# A nanobody against a Rap1a immunity protein domain

The surface this nanobody covered was a largely hydrophobic helical face, flanked by a loop rich in charged residues and by a small polar patch. It belongs to a Rap1a immunity protein domain-containing protein from Methylococcaceae. All structures and binding outcomes here came from a model, and none was measured.

Target: MKASKLILIATMLMPISANAGFNAFINGQKLHDKSTAYKSGDIDNAELYDAGAYVYYVMGVVDATIGSGLFCPQNITSDQAANVVSKYLNEHPELWSSSADSLVKAALMKEWPCPK

Starting nanobody: EVQLVESGGGVVQPGGSLRLSCAASGFTFSNYAMYWYRQAAGIERELIASISSDGRILYVKSVKGRFTISRDNSENTMYLQMNSLRAEDTGLYYCAKNPRENLSPFLVFFLPIDYWGQGTLVTVSS

Residues are numbered sequentially along each chain, without an antibody scheme. Each variant was made from, and compared with, the working design, meaning the best one up to that point.

## CDR3 on the helical face and polar patch

The swap F106W changed a phenylalanine in the binder's CDR3 that lay against target Y38, L48 and A51. Predicted binding was reduced. The model could not place the variant with confidence, so it is only an inference that the double ring was too bulky.

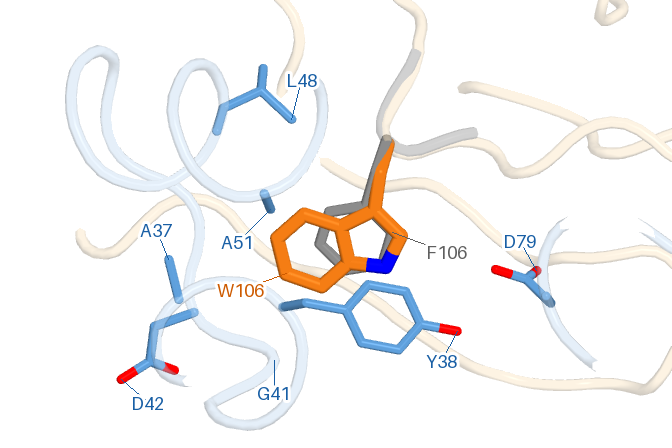
F106W near target Y38, L48 and A51, with the old side chain gray, the new one orange and target residues blue. Here and below, any dashes link polar atoms that lie close in one sampled model; the text goes by what most predictions agree on, which may be fewer bonds.

V108P replaced a CDR3 valine that touched target L48. The variant scored below the working design and had no reliable pose. Proline restricts the backbone and lacks an amide hydrogen, which may have distorted the loop.

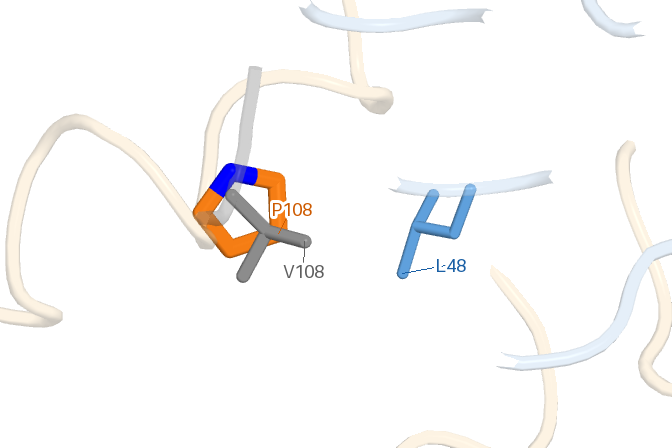
V108P beside target L48.

N102Y altered a CDR3 residue that rested on target T77 and shared a backbone hydrogen bond with S78. Predicted binding was essentially unchanged, and the swap was not kept. Tyrosine preserved both contacts and added a bond from its backbone to S78, suggesting that the main chain mattered more here than the side chain.

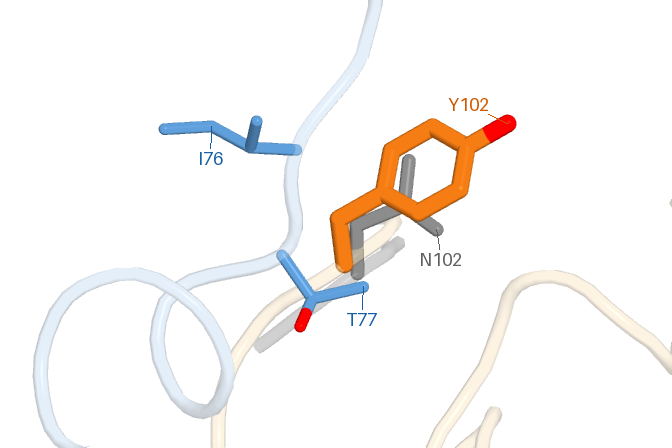
N102Y beside target I76 and T77.

L107F exchanged a CDR3 leucine seated among target G52, V55, Y56 and M59. By the model, this variant was far less likely to bind, and its placement was uncertain. The hollow over the glycine probably suited a branched side chain better than a wide, rigid ring.

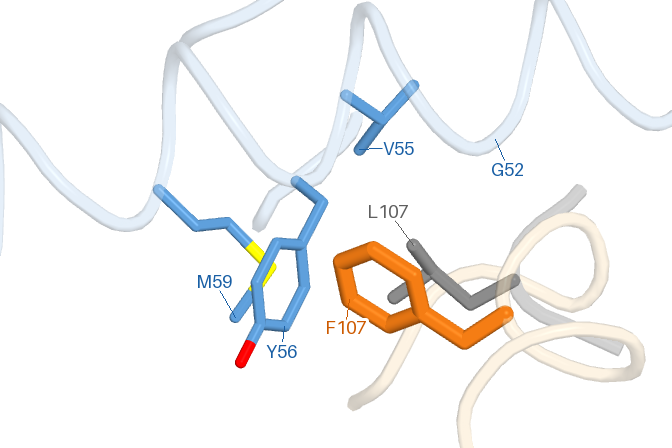
L107F among target G52, V55, Y56 and M59.

F106Y added a hydroxyl to the binder ring that contacted target Y38, L48 and A51. Predicted binding improved, and this became the working design. Tyrosine kept those contacts, reached target K39 and hydrogen-bonded to the backbone of K39 and S40. Binder I57 and Y59 gained backbone bonds to the same loop, while binder R56 lost its bonds to target Y38. The hydroxyl likely tied down the loop without sacrificing the ring's fit.

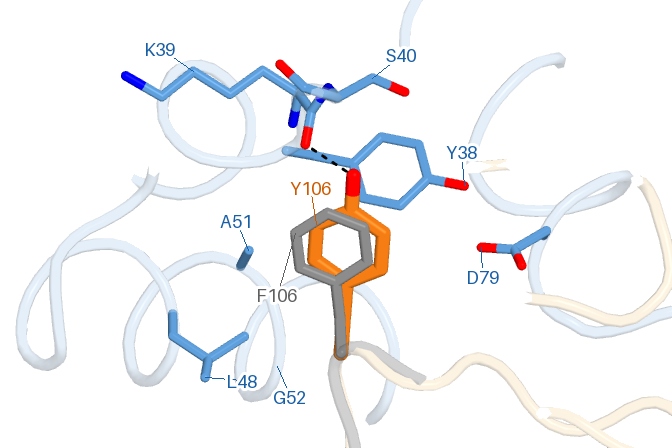
F106Y with target Y38, K39, S40, L48 and A51.

N102Q lengthened the binder asparagine next to target T77 and S78. It scored level with the working design and was set aside. Glutamine made the same contacts as tyrosine had there, again pointing to a backbone role. A salt bridge gained between binder K61 and target E47 brought no evident benefit.

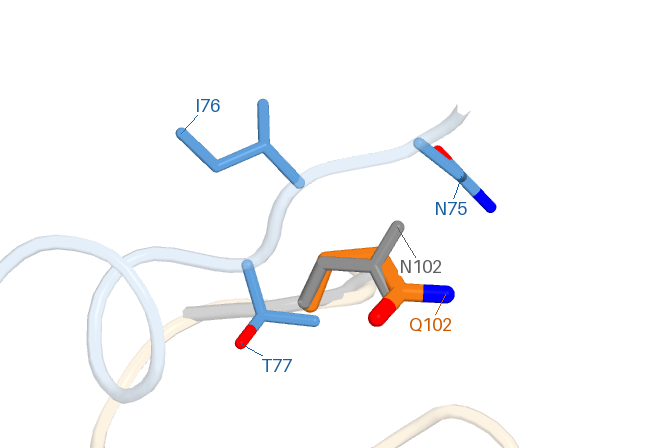
N102Q near target N75, I76 and T77.

V108F put an aromatic ring in place of the binder valine on target L48. Predicted binding fell sharply, and no dependable complex emerged. There may have been room for only a compact side chain.

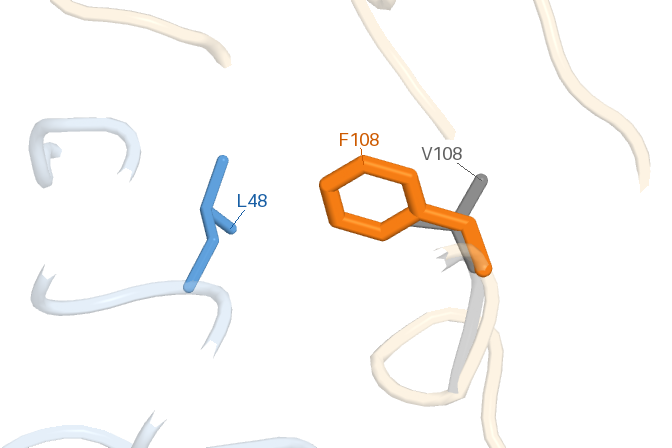
V108F beside target L48.

Y106L replaced the binder tyrosine that spanned target Y38, K39, L48 and A51 and bonded to the loop backbone. The variant scored far below the working design. Leucine reached only Y38 and A51 and made no hydrogen bonds, and binder I57 lost its bond to target G41. It was apparently too short, and lacked the polar tip, to link helix and loop.

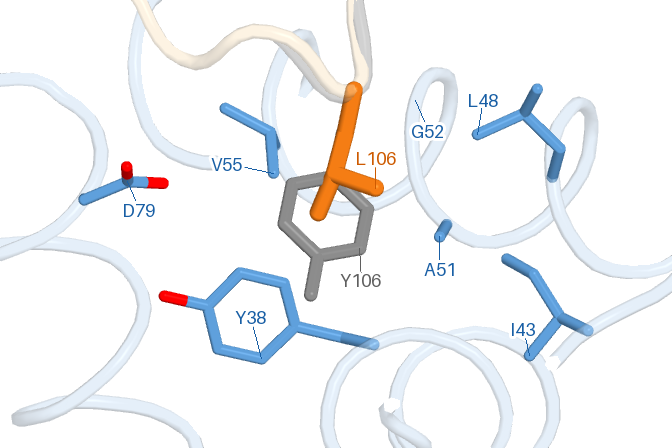
Y106L with target Y38, L48 and A51.

S104Q changed a CDR3 serine that bonded to target S78 through its backbone and to D79 through its hydroxyl. The model made this variant much less likely to bind and gave it no trustworthy pose. A longer side chain plausibly could not fit so close to the polar patch.

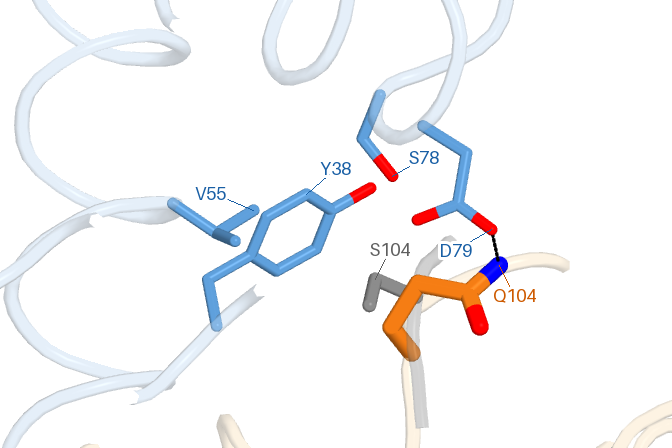
S104Q near target Y38, V55, S78 and D79.

F110T exchanged a CDR3 ring lying across target Y49, G52 and A53. Predicted binding was greatly reduced, with no clear placement on the target. Glycine and alanine leave a flat stretch of helix that a ring can cover, and small, polar threonine probably left it bare.

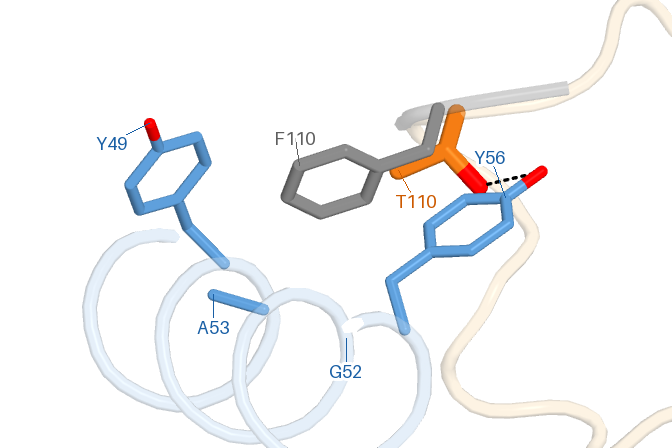
F110T over target Y49, G52, A53 and Y56.

## CDR2 at the charged loop, with neighbouring CDR3

L58N replaced a leucine in the binder's CDR2 that leaned on target I43. It scored below the working design. Asparagine still touched I43 and also met G41, but nearby contacts shifted, and binder I57 lost its backbone bond to target G41. A polar amide was presumably a poorer partner for isoleucine.

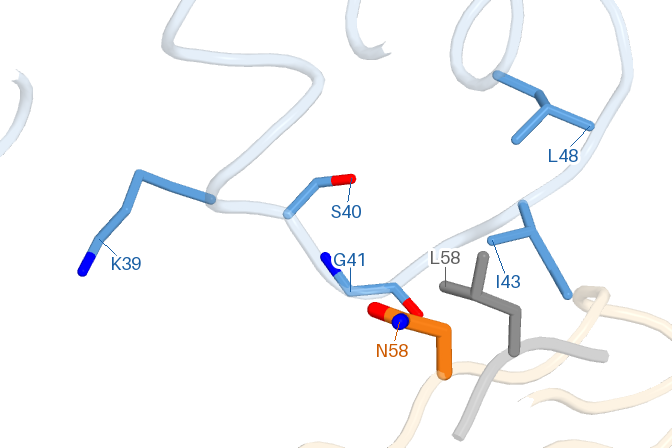
L58N beside target G41 and I43.

S104N substituted an amide for the binder hydroxyl at target S78 and D79. Predicted binding dropped steeply. Asparagine still bonded to both residues, and binder R56 gained a salt bridge to target D79, but binder I57 and Y59 lost their backbone bonds to the charged loop. Making room for the larger group may have shifted the whole nanobody.

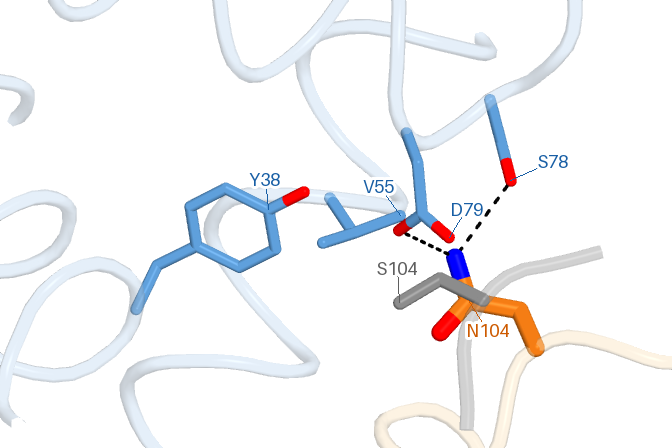
S104N near target S78 and D79.

F109V changed a CDR3 phenylalanine in contact with target N45, L48 and Y49. By the model, the variant was less likely to bind. Valine retained L48 and Y49 but fell short of N45, and contacts along the charged loop rearranged. Thinner coverage of the helix was the likely cost.

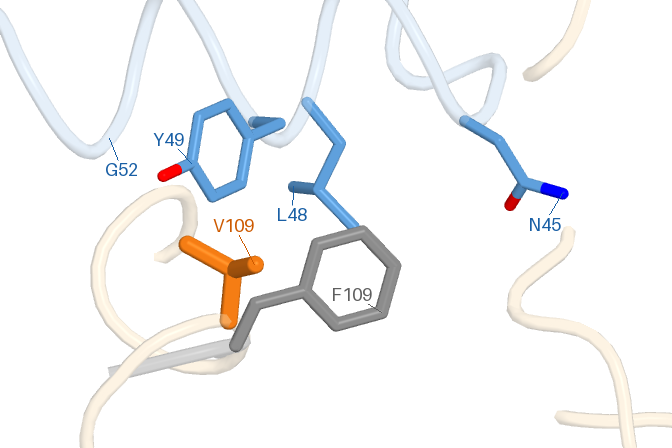
F109V with target N45, L48 and Y49.

I113L altered a CDR3 residue that had no persistent contact with the target. The variant scored above the working design and took its place. Leucine made no lasting contact either, and binder Y106 lost its bond to target S40, so the contacts did not explain the gain. An effect on the shape of CDR3 is one possibility.

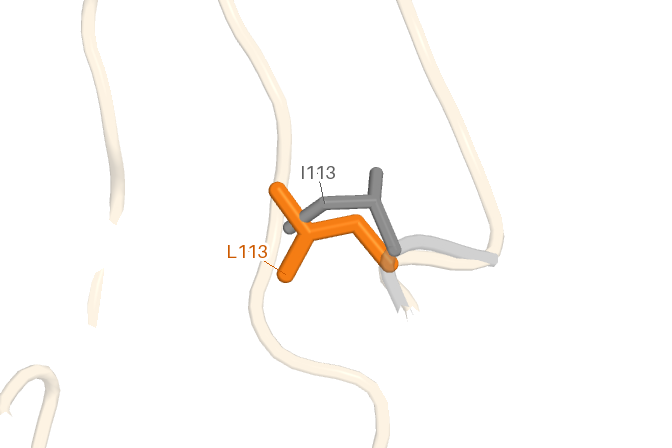
I113L, with no target residue near enough to be drawn.

R56W replaced a CDR2 arginine that by then lay against target Y38 and hydrogen-bonded to S40 and N83. Predicted binding improved greatly, and the swap was carried forward. Tryptophan settled on target K39, whose long hydrocarbon stem can support a ring. Binder D54 no longer sat close to the like charge of target D79, binder K61 gained a backbone bond with target I43, and binder F110 and L111 reached target Y56. Together these changes seem to have outweighed the loss of the arginine's bonds and of the backbone bonds to target G41.

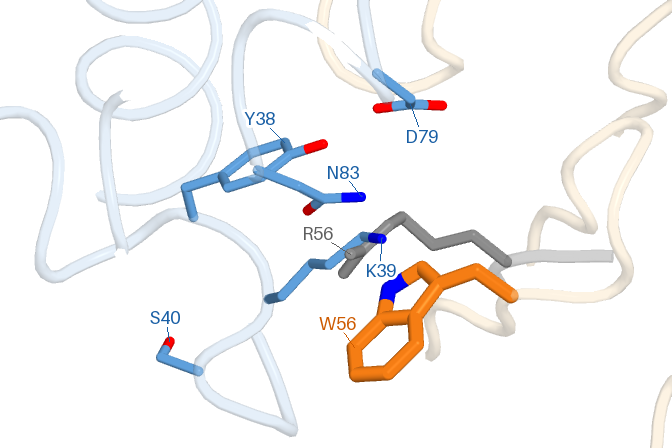
R56W with target Y38, K39, S40, D79 and N83.

V108Y placed tyrosine where the binder's valine met target L48. It scored far below the working design and could not be positioned reliably. As with phenylalanine, crowding was the probable cause.

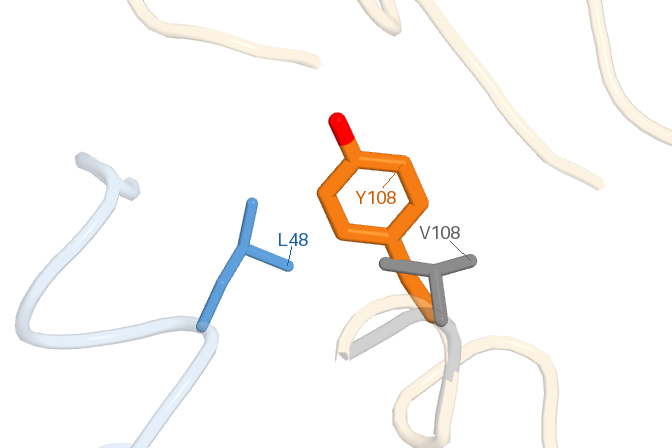
V108Y beside target L48.

S104R gave a positive charge to the binder position that bonded to target S78 and D79. Predicted binding was much reduced, and the model found no convincing pose. Although arginine can pair with aspartate, size appeared to matter more, as it had with both amides.

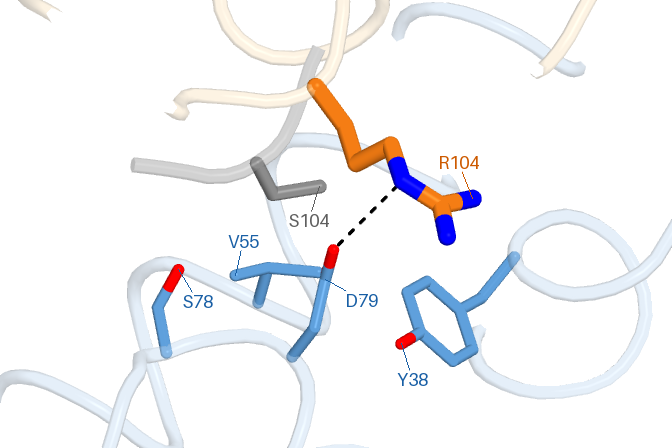
S104R near target Y38, V55, S78 and D79.

## The whole interface

The best design carried R56W+F106Y+I113L. By the model it was far more likely to bind than the start, and its interface was predicted with confidence.

Final nanobody: EVQLVESGGGVVQPGGSLRLSCAASGFTFSNYAMYWYRQAAGIERELIASISSDGWILYVKSVKGRFTISRDNSENTMYLQMNSLRAEDTGLYYCAKNPRENLSPYLVFFLPLDYWGQGTLVTVSS

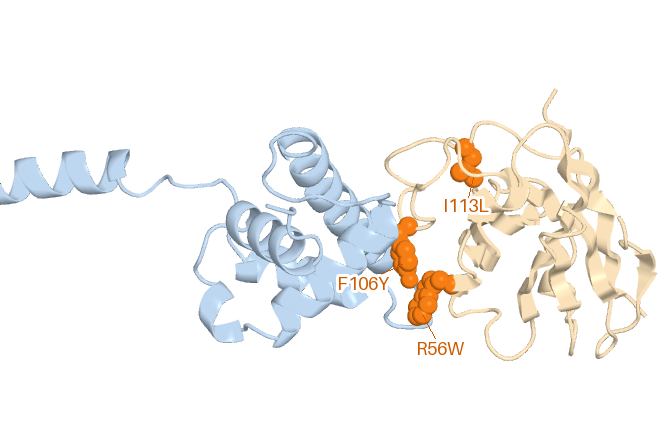
The final complex, with the target pale blue, the binder pale orange and the side chains of R56W+F106Y+I113L as orange spheres.

On the helical face, the predictions favored a closely fitted hydrophobic CDR3: leucine at binder position 107, compact valine at 108, and phenylalanines at 109 and 110. Tyrosine did best at 106, where its ring lay on the helices and its hydroxyl reached the loop backbone. At the polar patch they favored a small serine at 104, whereas 102 bonded through its backbone and tolerated both replacements.

Along the charged loop, they favored tryptophan at binder position 56 against target K39 and leucine at 58 against target I43. The binder's framework lysines K61 and K64, which were never varied, formed salt bridges with target D42, D44 and E47. Away from the contact surface, leucine was preferred to isoleucine at 113. The changes to avoid, by the model, were extra bulk at 104, 107 or 108, proline at 108, tryptophan at 106, a polar amide at 58, and loss of the ring at 106, 109 or 110.